# Substitutions in a minibinder against Helicobacter heilmannii restriction endonuclease subunit S

Target, possibly one domain of the subunit: MEGLEHLPAGWGVKRLYDVAFQPKDRIRISHLTPKNYVGVDNLLQNGQGKREATFIPKGNAKTSGYAQNDILIGNIRPYLKKIWLADTEGGTNGDVVVLRVRNAGVVAPRFLYYVLRRDAFFDYMMRFIKGVKMPRGDKKAILNFKIPLPPLPEQHAIAA

Starting 64-residue binder: MAYYEKMTPEELLQEAIEDILSYAEEYDNPEYVKSFAVSTIQDFYDTLKSKEEAQEEEEEEEEQ

This is the structural model for those sequences.
Amino acid sequence: MEGLEHLPAGWGVKRLYDVAFQPKDRIRISHLTPKNYVGVDNLLQNGQGKREATFIPKGNAKTSGYAQNDILIGNIRPYLKKIWLADTEGGTNGDVVVLRVRNAGVVAPRFLYYVLRRDAFFDYMMRFIKGVKMPRGDKKAILNFKIPLPPLPEQHAIAA
Amino acid sequence: MAYYEKMTPEELLQEAIEDILSYAEEYDNPEYVKSFAVSTIQDFYDTLKSKEEAQEEEEEEEEQ
């Protein structure tokens, strides 16, 4: 993987699968608000976070949930670089990938966010897109992306 | 990045239109389709603005 061959001494390389997972949390649609619902339509491009949602689903069902420190990634046209580090809990849908760190004592969520907001991650997603007319990233292939992994104190310094 | 940097404004617009049409075909909720369409056109506009700013910087560098 480009950019991983010249890491400082003491740094490792991990697959995203080794440090994060896609949670299966659910939330009732009745608990969604413009501030806590995230669709691709209210994620901002180029890593600018999100705005308030103008559409919220209606009904009695549940949808995908997310929690504080989860990383939300837009899965339609990955070259737009739609990514947000959640500062609260809420709900989303199948067009947004949610990543949660397995162990914050090994990988800081904010550090992972800074790694994933770089071009390298979205270029990787573009290599595995599905569909010609509305390209979507391959959610399973995402977990094979390789990241640099410094010791935790350096992660905090990089993410400060 | 390299992907959209090589696209003309016409190609970018065509892609946005196709995404909106595909979304409308897949989903029955008009409000969701509207929200997606608005955001998709906004993204197209933001991409054009980014390309315009990059072109202006390139022209300024050539003048120096």

The site includes the target's nonpolar F55, I76, Y79 and M134, alongside charged residues such as D41, R77 and D95. The binder meets it with two helices and nearby loops. All structures and outcomes here are computed, with no experimental confirmation.

## Around the target's F55, Y79 and M134

The first candidate combines Y3->R, E26->D, S35->T and F36->D, and is a poorer predicted binder than the start. The model cannot place it reliably. Replacing the binder rings that lie against target Y79, M126 and I76 with charges may be costly, though no substitution is isolated.

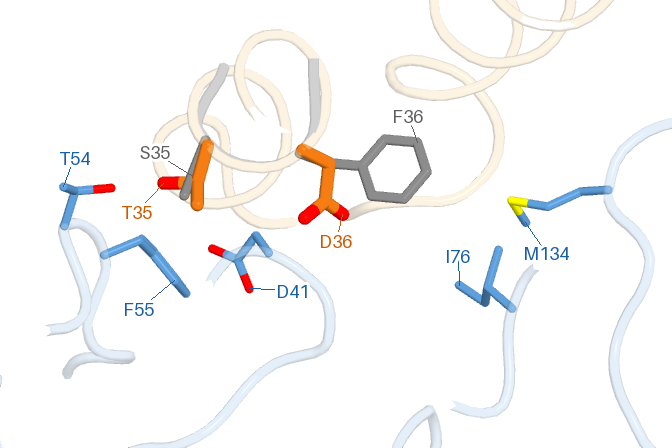
F36->D and S35->T overlaid on the earlier pose near target D41, T54, F55 and I76, with old side chains gray, new ones orange and target residues blue. In every panel, a dashed line is a polar contact in that particular model; a bond that most other predictions lack is treated as absent in the text.

Together, E15->D, E18->S and N29->V are predicted to be damaging, and the pose becomes uncertain. In the parent sequence, binder E15 hydrogen-bonds to target Y79, which a shorter aspartate might not reach. E18 only grazes target K133, and N29 rests on F55.

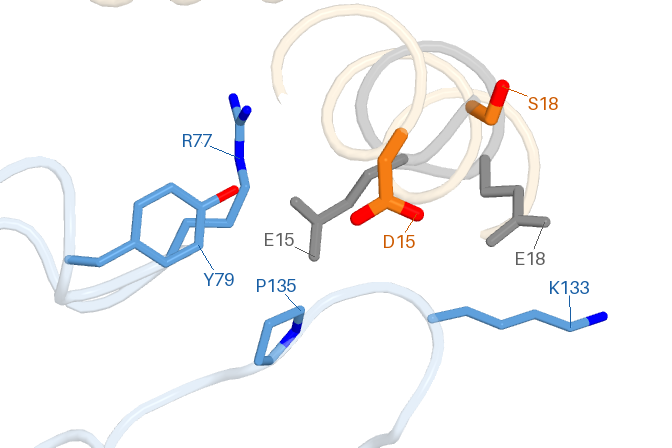
E15->D and E18->S overlaid on the earlier pose near target R77, Y79 and K133.

With D19->S in helix 1, the candidate is more likely to bind, by the model. Serine keeps the contact with target M134 but gives up a salt bridge to R77, while binder E18 settles against K133. Perhaps a small neutral group fits beside methionine more comfortably than a carboxylate. This becomes the parent sequence.

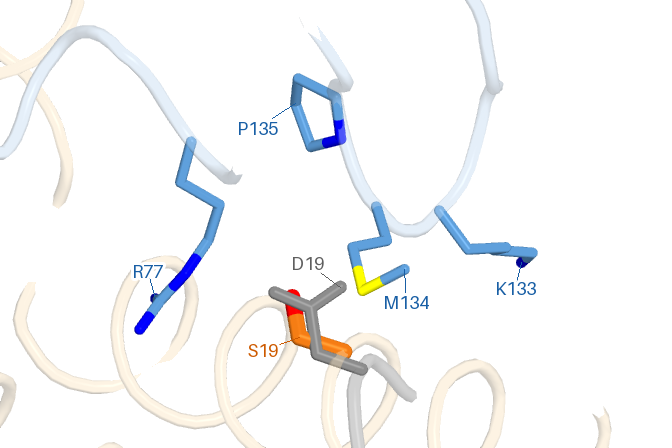
D19->S beside target R77 and M134.

Next, N29->T with E31->V makes a much poorer predicted binder, with no dependable pose. Binder E31 had packed against target F55, and N29 had brushed it. Two beta-branched residues might distort the turn into helix 2.

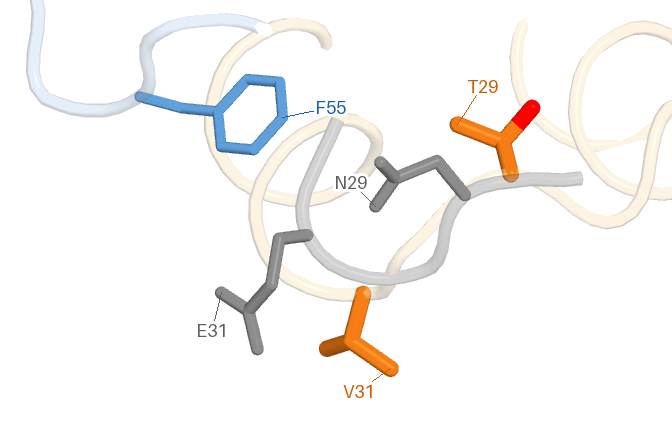
E31->V and N29->T overlaid on the earlier pose near target F55.

## Along both helices

The pair L21->E and D46->W is predicted to be advantageous and is kept. Binder position 21 has no persistent target contact, and position 46 only skims target Q45 with either side chain. Binder Q42 gains a hydrogen bond to target R51, but the substituted residues' own contacts do not explain the gain.

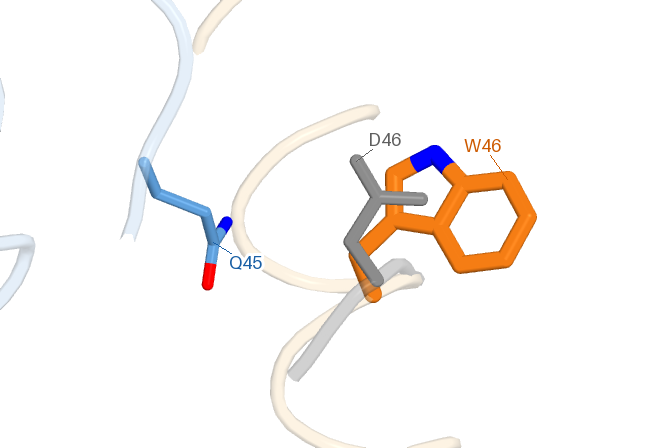
D46->W next to target Q45.

A candidate carrying Y4->L, S22->A, Y23->W and S35->E is far less likely to bind, by the model, and its placement is unreliable. Binder S35 had hydrogen-bonded to target D41 and T54, so glutamate could bring both crowding and repulsion. Tryptophan might also overfill Y23's place against target I76, D95 and M134.

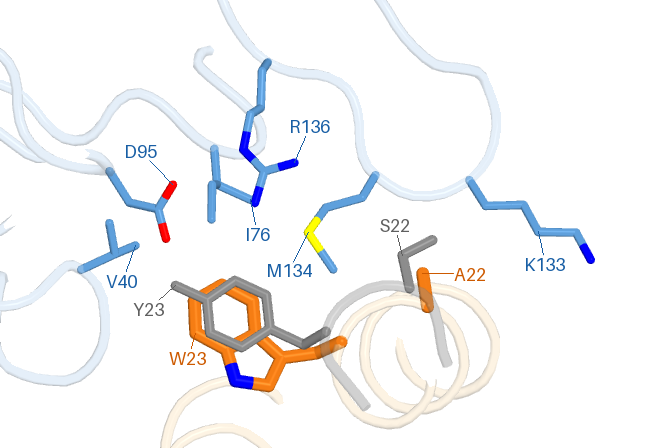
Y23->W and S22->A near target I76, D95 and M134.

On its own, L12->M is predicted to be damaging. Binder L12's light touch on target Y79 disappears, as do the Y3 contact with target M126 and the S35 bond to T54, although other contacts form. Branched leucine may hold this end of helix 1 better than flexible methionine.

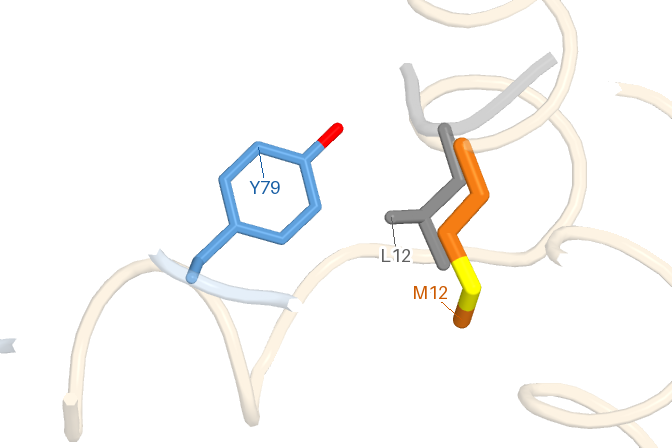
L12->M near target Y79.

A16->S, S39->A, Q42->E and T47->L give a better predicted binder, and all are carried forward. Binder S16 hydrogen-bonds to target R77, and E42 turns a hydrogen bond with R51 into a salt bridge. L47 trades a polar contact with target Q45 for packing on L80, while A39 stays against D41. The pairings suit their partners chemically, but the credit cannot be divided.

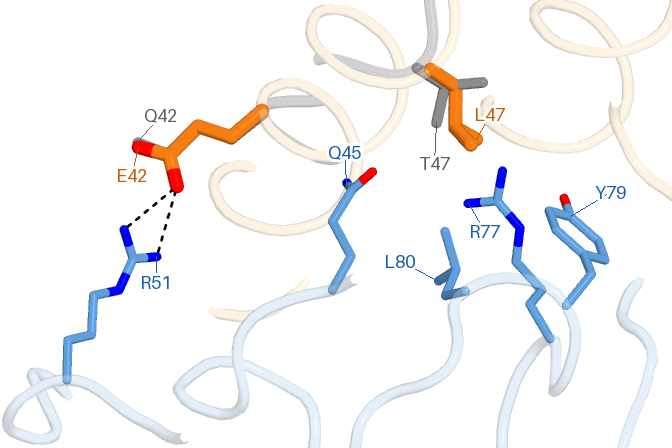
T47->L and Q42->E with target Q45, R51 and L80.

Adding E5->L, Y32->R and E52->A is predicted to be advantageous, making this the parent sequence. Like tyrosine, binder R32 lies against target F55, but it also forms a salt bridge with D95. Positions 5 and 52 make no lasting target contact, though nearby M7 and L12 now pack on target Y79. Arginine is a plausible contributor, without being isolated.

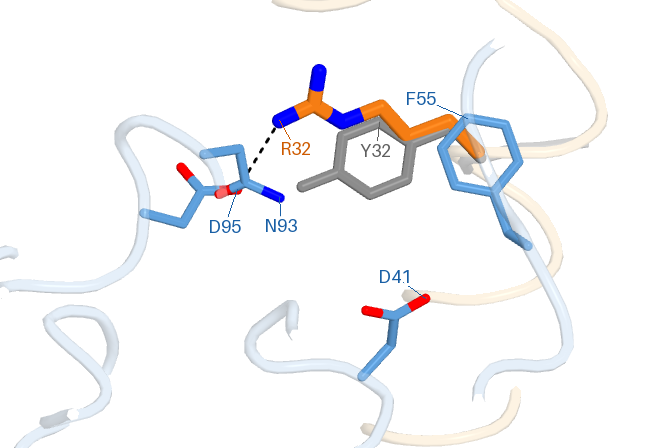
Y32->R beside target F55 and D95.

## Around the target's D95, R77 and R136

Y23->H is predicted to be tolerated, with no clear gain, so tyrosine stays. Histidine keeps the contact with target M134 but loses I76 and the hydrogen bond to D95. A new salt bridge from binder D43 to target R77 may compensate.

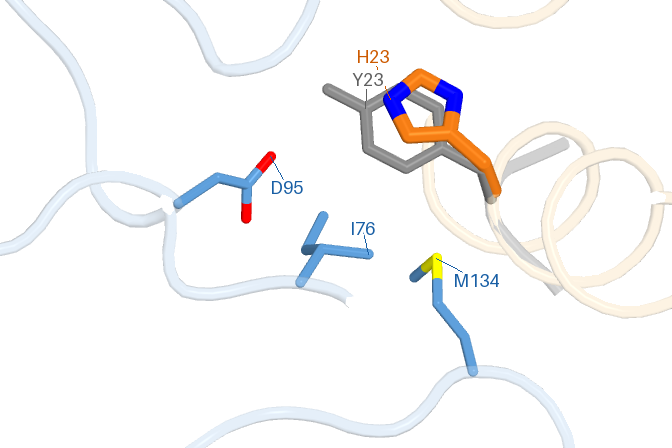
Y23->H near target I76, D95 and M134.

Restoring two starting residues, S19->D and W46->D, yields a poorer predicted binder. Binder D19 regains its salt bridge to target R77, but F36 loses contact with M134. Position 46 also gives up the packing that tryptophan has by now developed on target Q45 and N46. The result agrees with the earlier preference for serine, although either reversal could contribute.

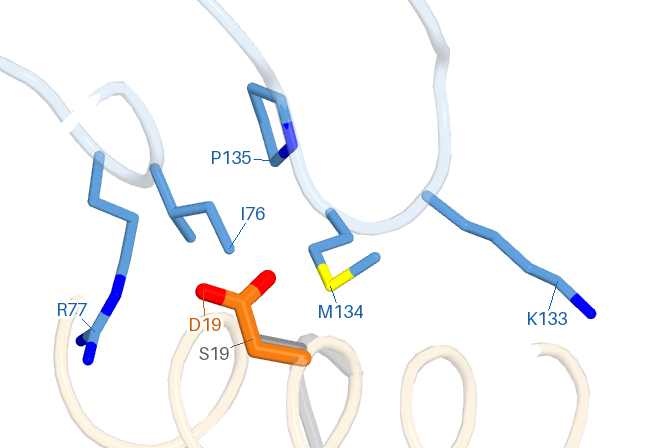
S19->D beside target R77 and M134.

With E15->Q, E21->Y and Y27->Q, the candidate is about as likely to bind, by the model, and the parent sequence stands. Binder Q15 preserves the hydrogen bond to target Y79, suggesting that reach and polarity matter more than charge. Q27 drops the bond to target D95, and position 21 still has no steady partner.

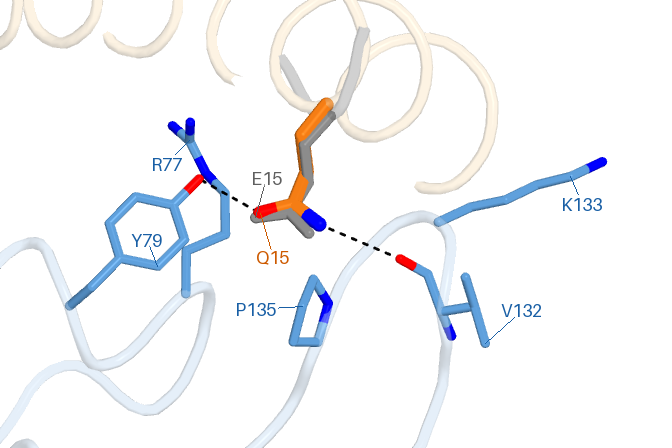
E15->Q among target R77, Y79 and P135.

The combination E18->Y, R32->Y and F36->W is less likely to bind, by the model. Binder Y18 still meets target K133, but Y32 keeps F55 without the D95 salt bridge. W36 touches target D41 instead of M134, and binder Y23 loses I76. Lost charge pairing or an oversized ring could be responsible.

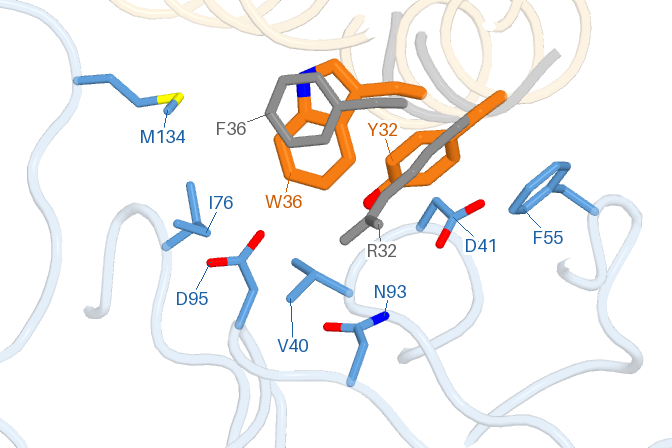
F36->W and R32->Y near target D41, F55, I76, D95 and M134.

E26->A is an equally good predicted binder, near enough, and is not adopted. It removes the salt bridge from the end of helix 1 to target R136, which therefore seems to contribute little.

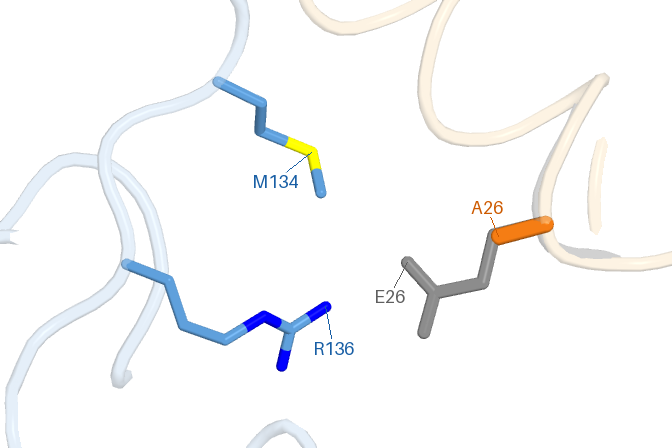
E26->A near target R136.

Combined, E15->M, N29->A and W46->R are predicted to be severely damaging, leaving no trustworthy pose. Methionine cannot reproduce binder E15's hydrogen bond to target Y79. The other substitutions replace residues resting on target F55, Q45 and N46, so the cause remains open.

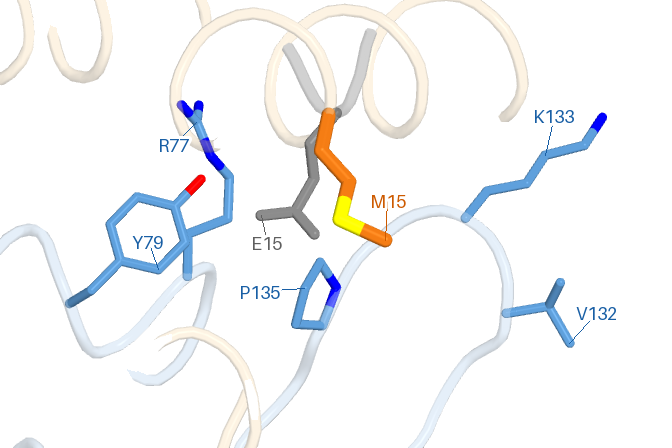
E15->M overlaid on the earlier pose near target Y79 and P135.

The loop substitution Y27->V is predicted to be tolerated, leaving the parent sequence in place. Like glutamine, valine loses the hydrogen bond to target D95 at little apparent cost, perhaps because binder Y23 and R32 also engage that carboxylate.

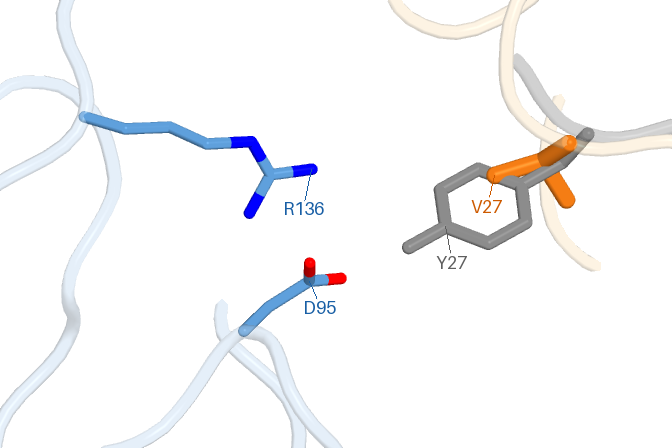
Y27->V near target D95 and R136.

## The interface as a whole

The best design carries E5->L, A16->S, D19->S, L21->E, Y32->R, S39->A, Q42->E, D46->W, T47->L and E52->A. It is a far better predicted binder than the start, with a confidently modelled interface.

Final sequence: MAYYLKMTPEELLQESIESIESYAEEYDNPERVKSFAVATIEDFYWLLKSKAEAQEEEEEEEEQ

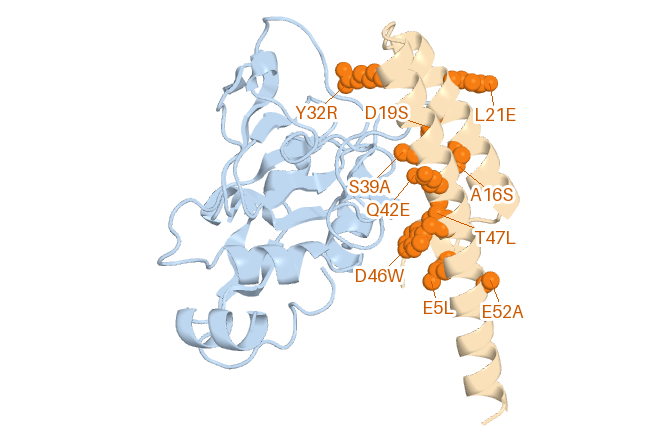
The final complex, with the target pale blue, the binder pale orange and side chains that differ from the start as orange spheres.

The predictions favor covering target Y79 with binder Y3, Y4, M7, L12 and L47, plus a hydrogen-bonding glutamate or glutamine at 15. Near target M134 and I76, they favor serine at binder 19, tyrosine or histidine at 23, and phenylalanine at 36.

With support only from combined substitutions, they also favor binder S16 facing target R77, R32 spanning F55 and D95, E42 opposite R51, and W46 over Q45 and N46. Small residues at binder 35 and 39 sit against target D41. Binder positions 26 and 27 appear forgiving.

The model argues against aspartate at binder 19 and methionine at 12. Less certainly, avoid charges at 3, 35 and 36, tryptophan at 23 or 36, and disturbing N29 and E31 beside target F55. A salt bridge alone does not guarantee better predicted binding here.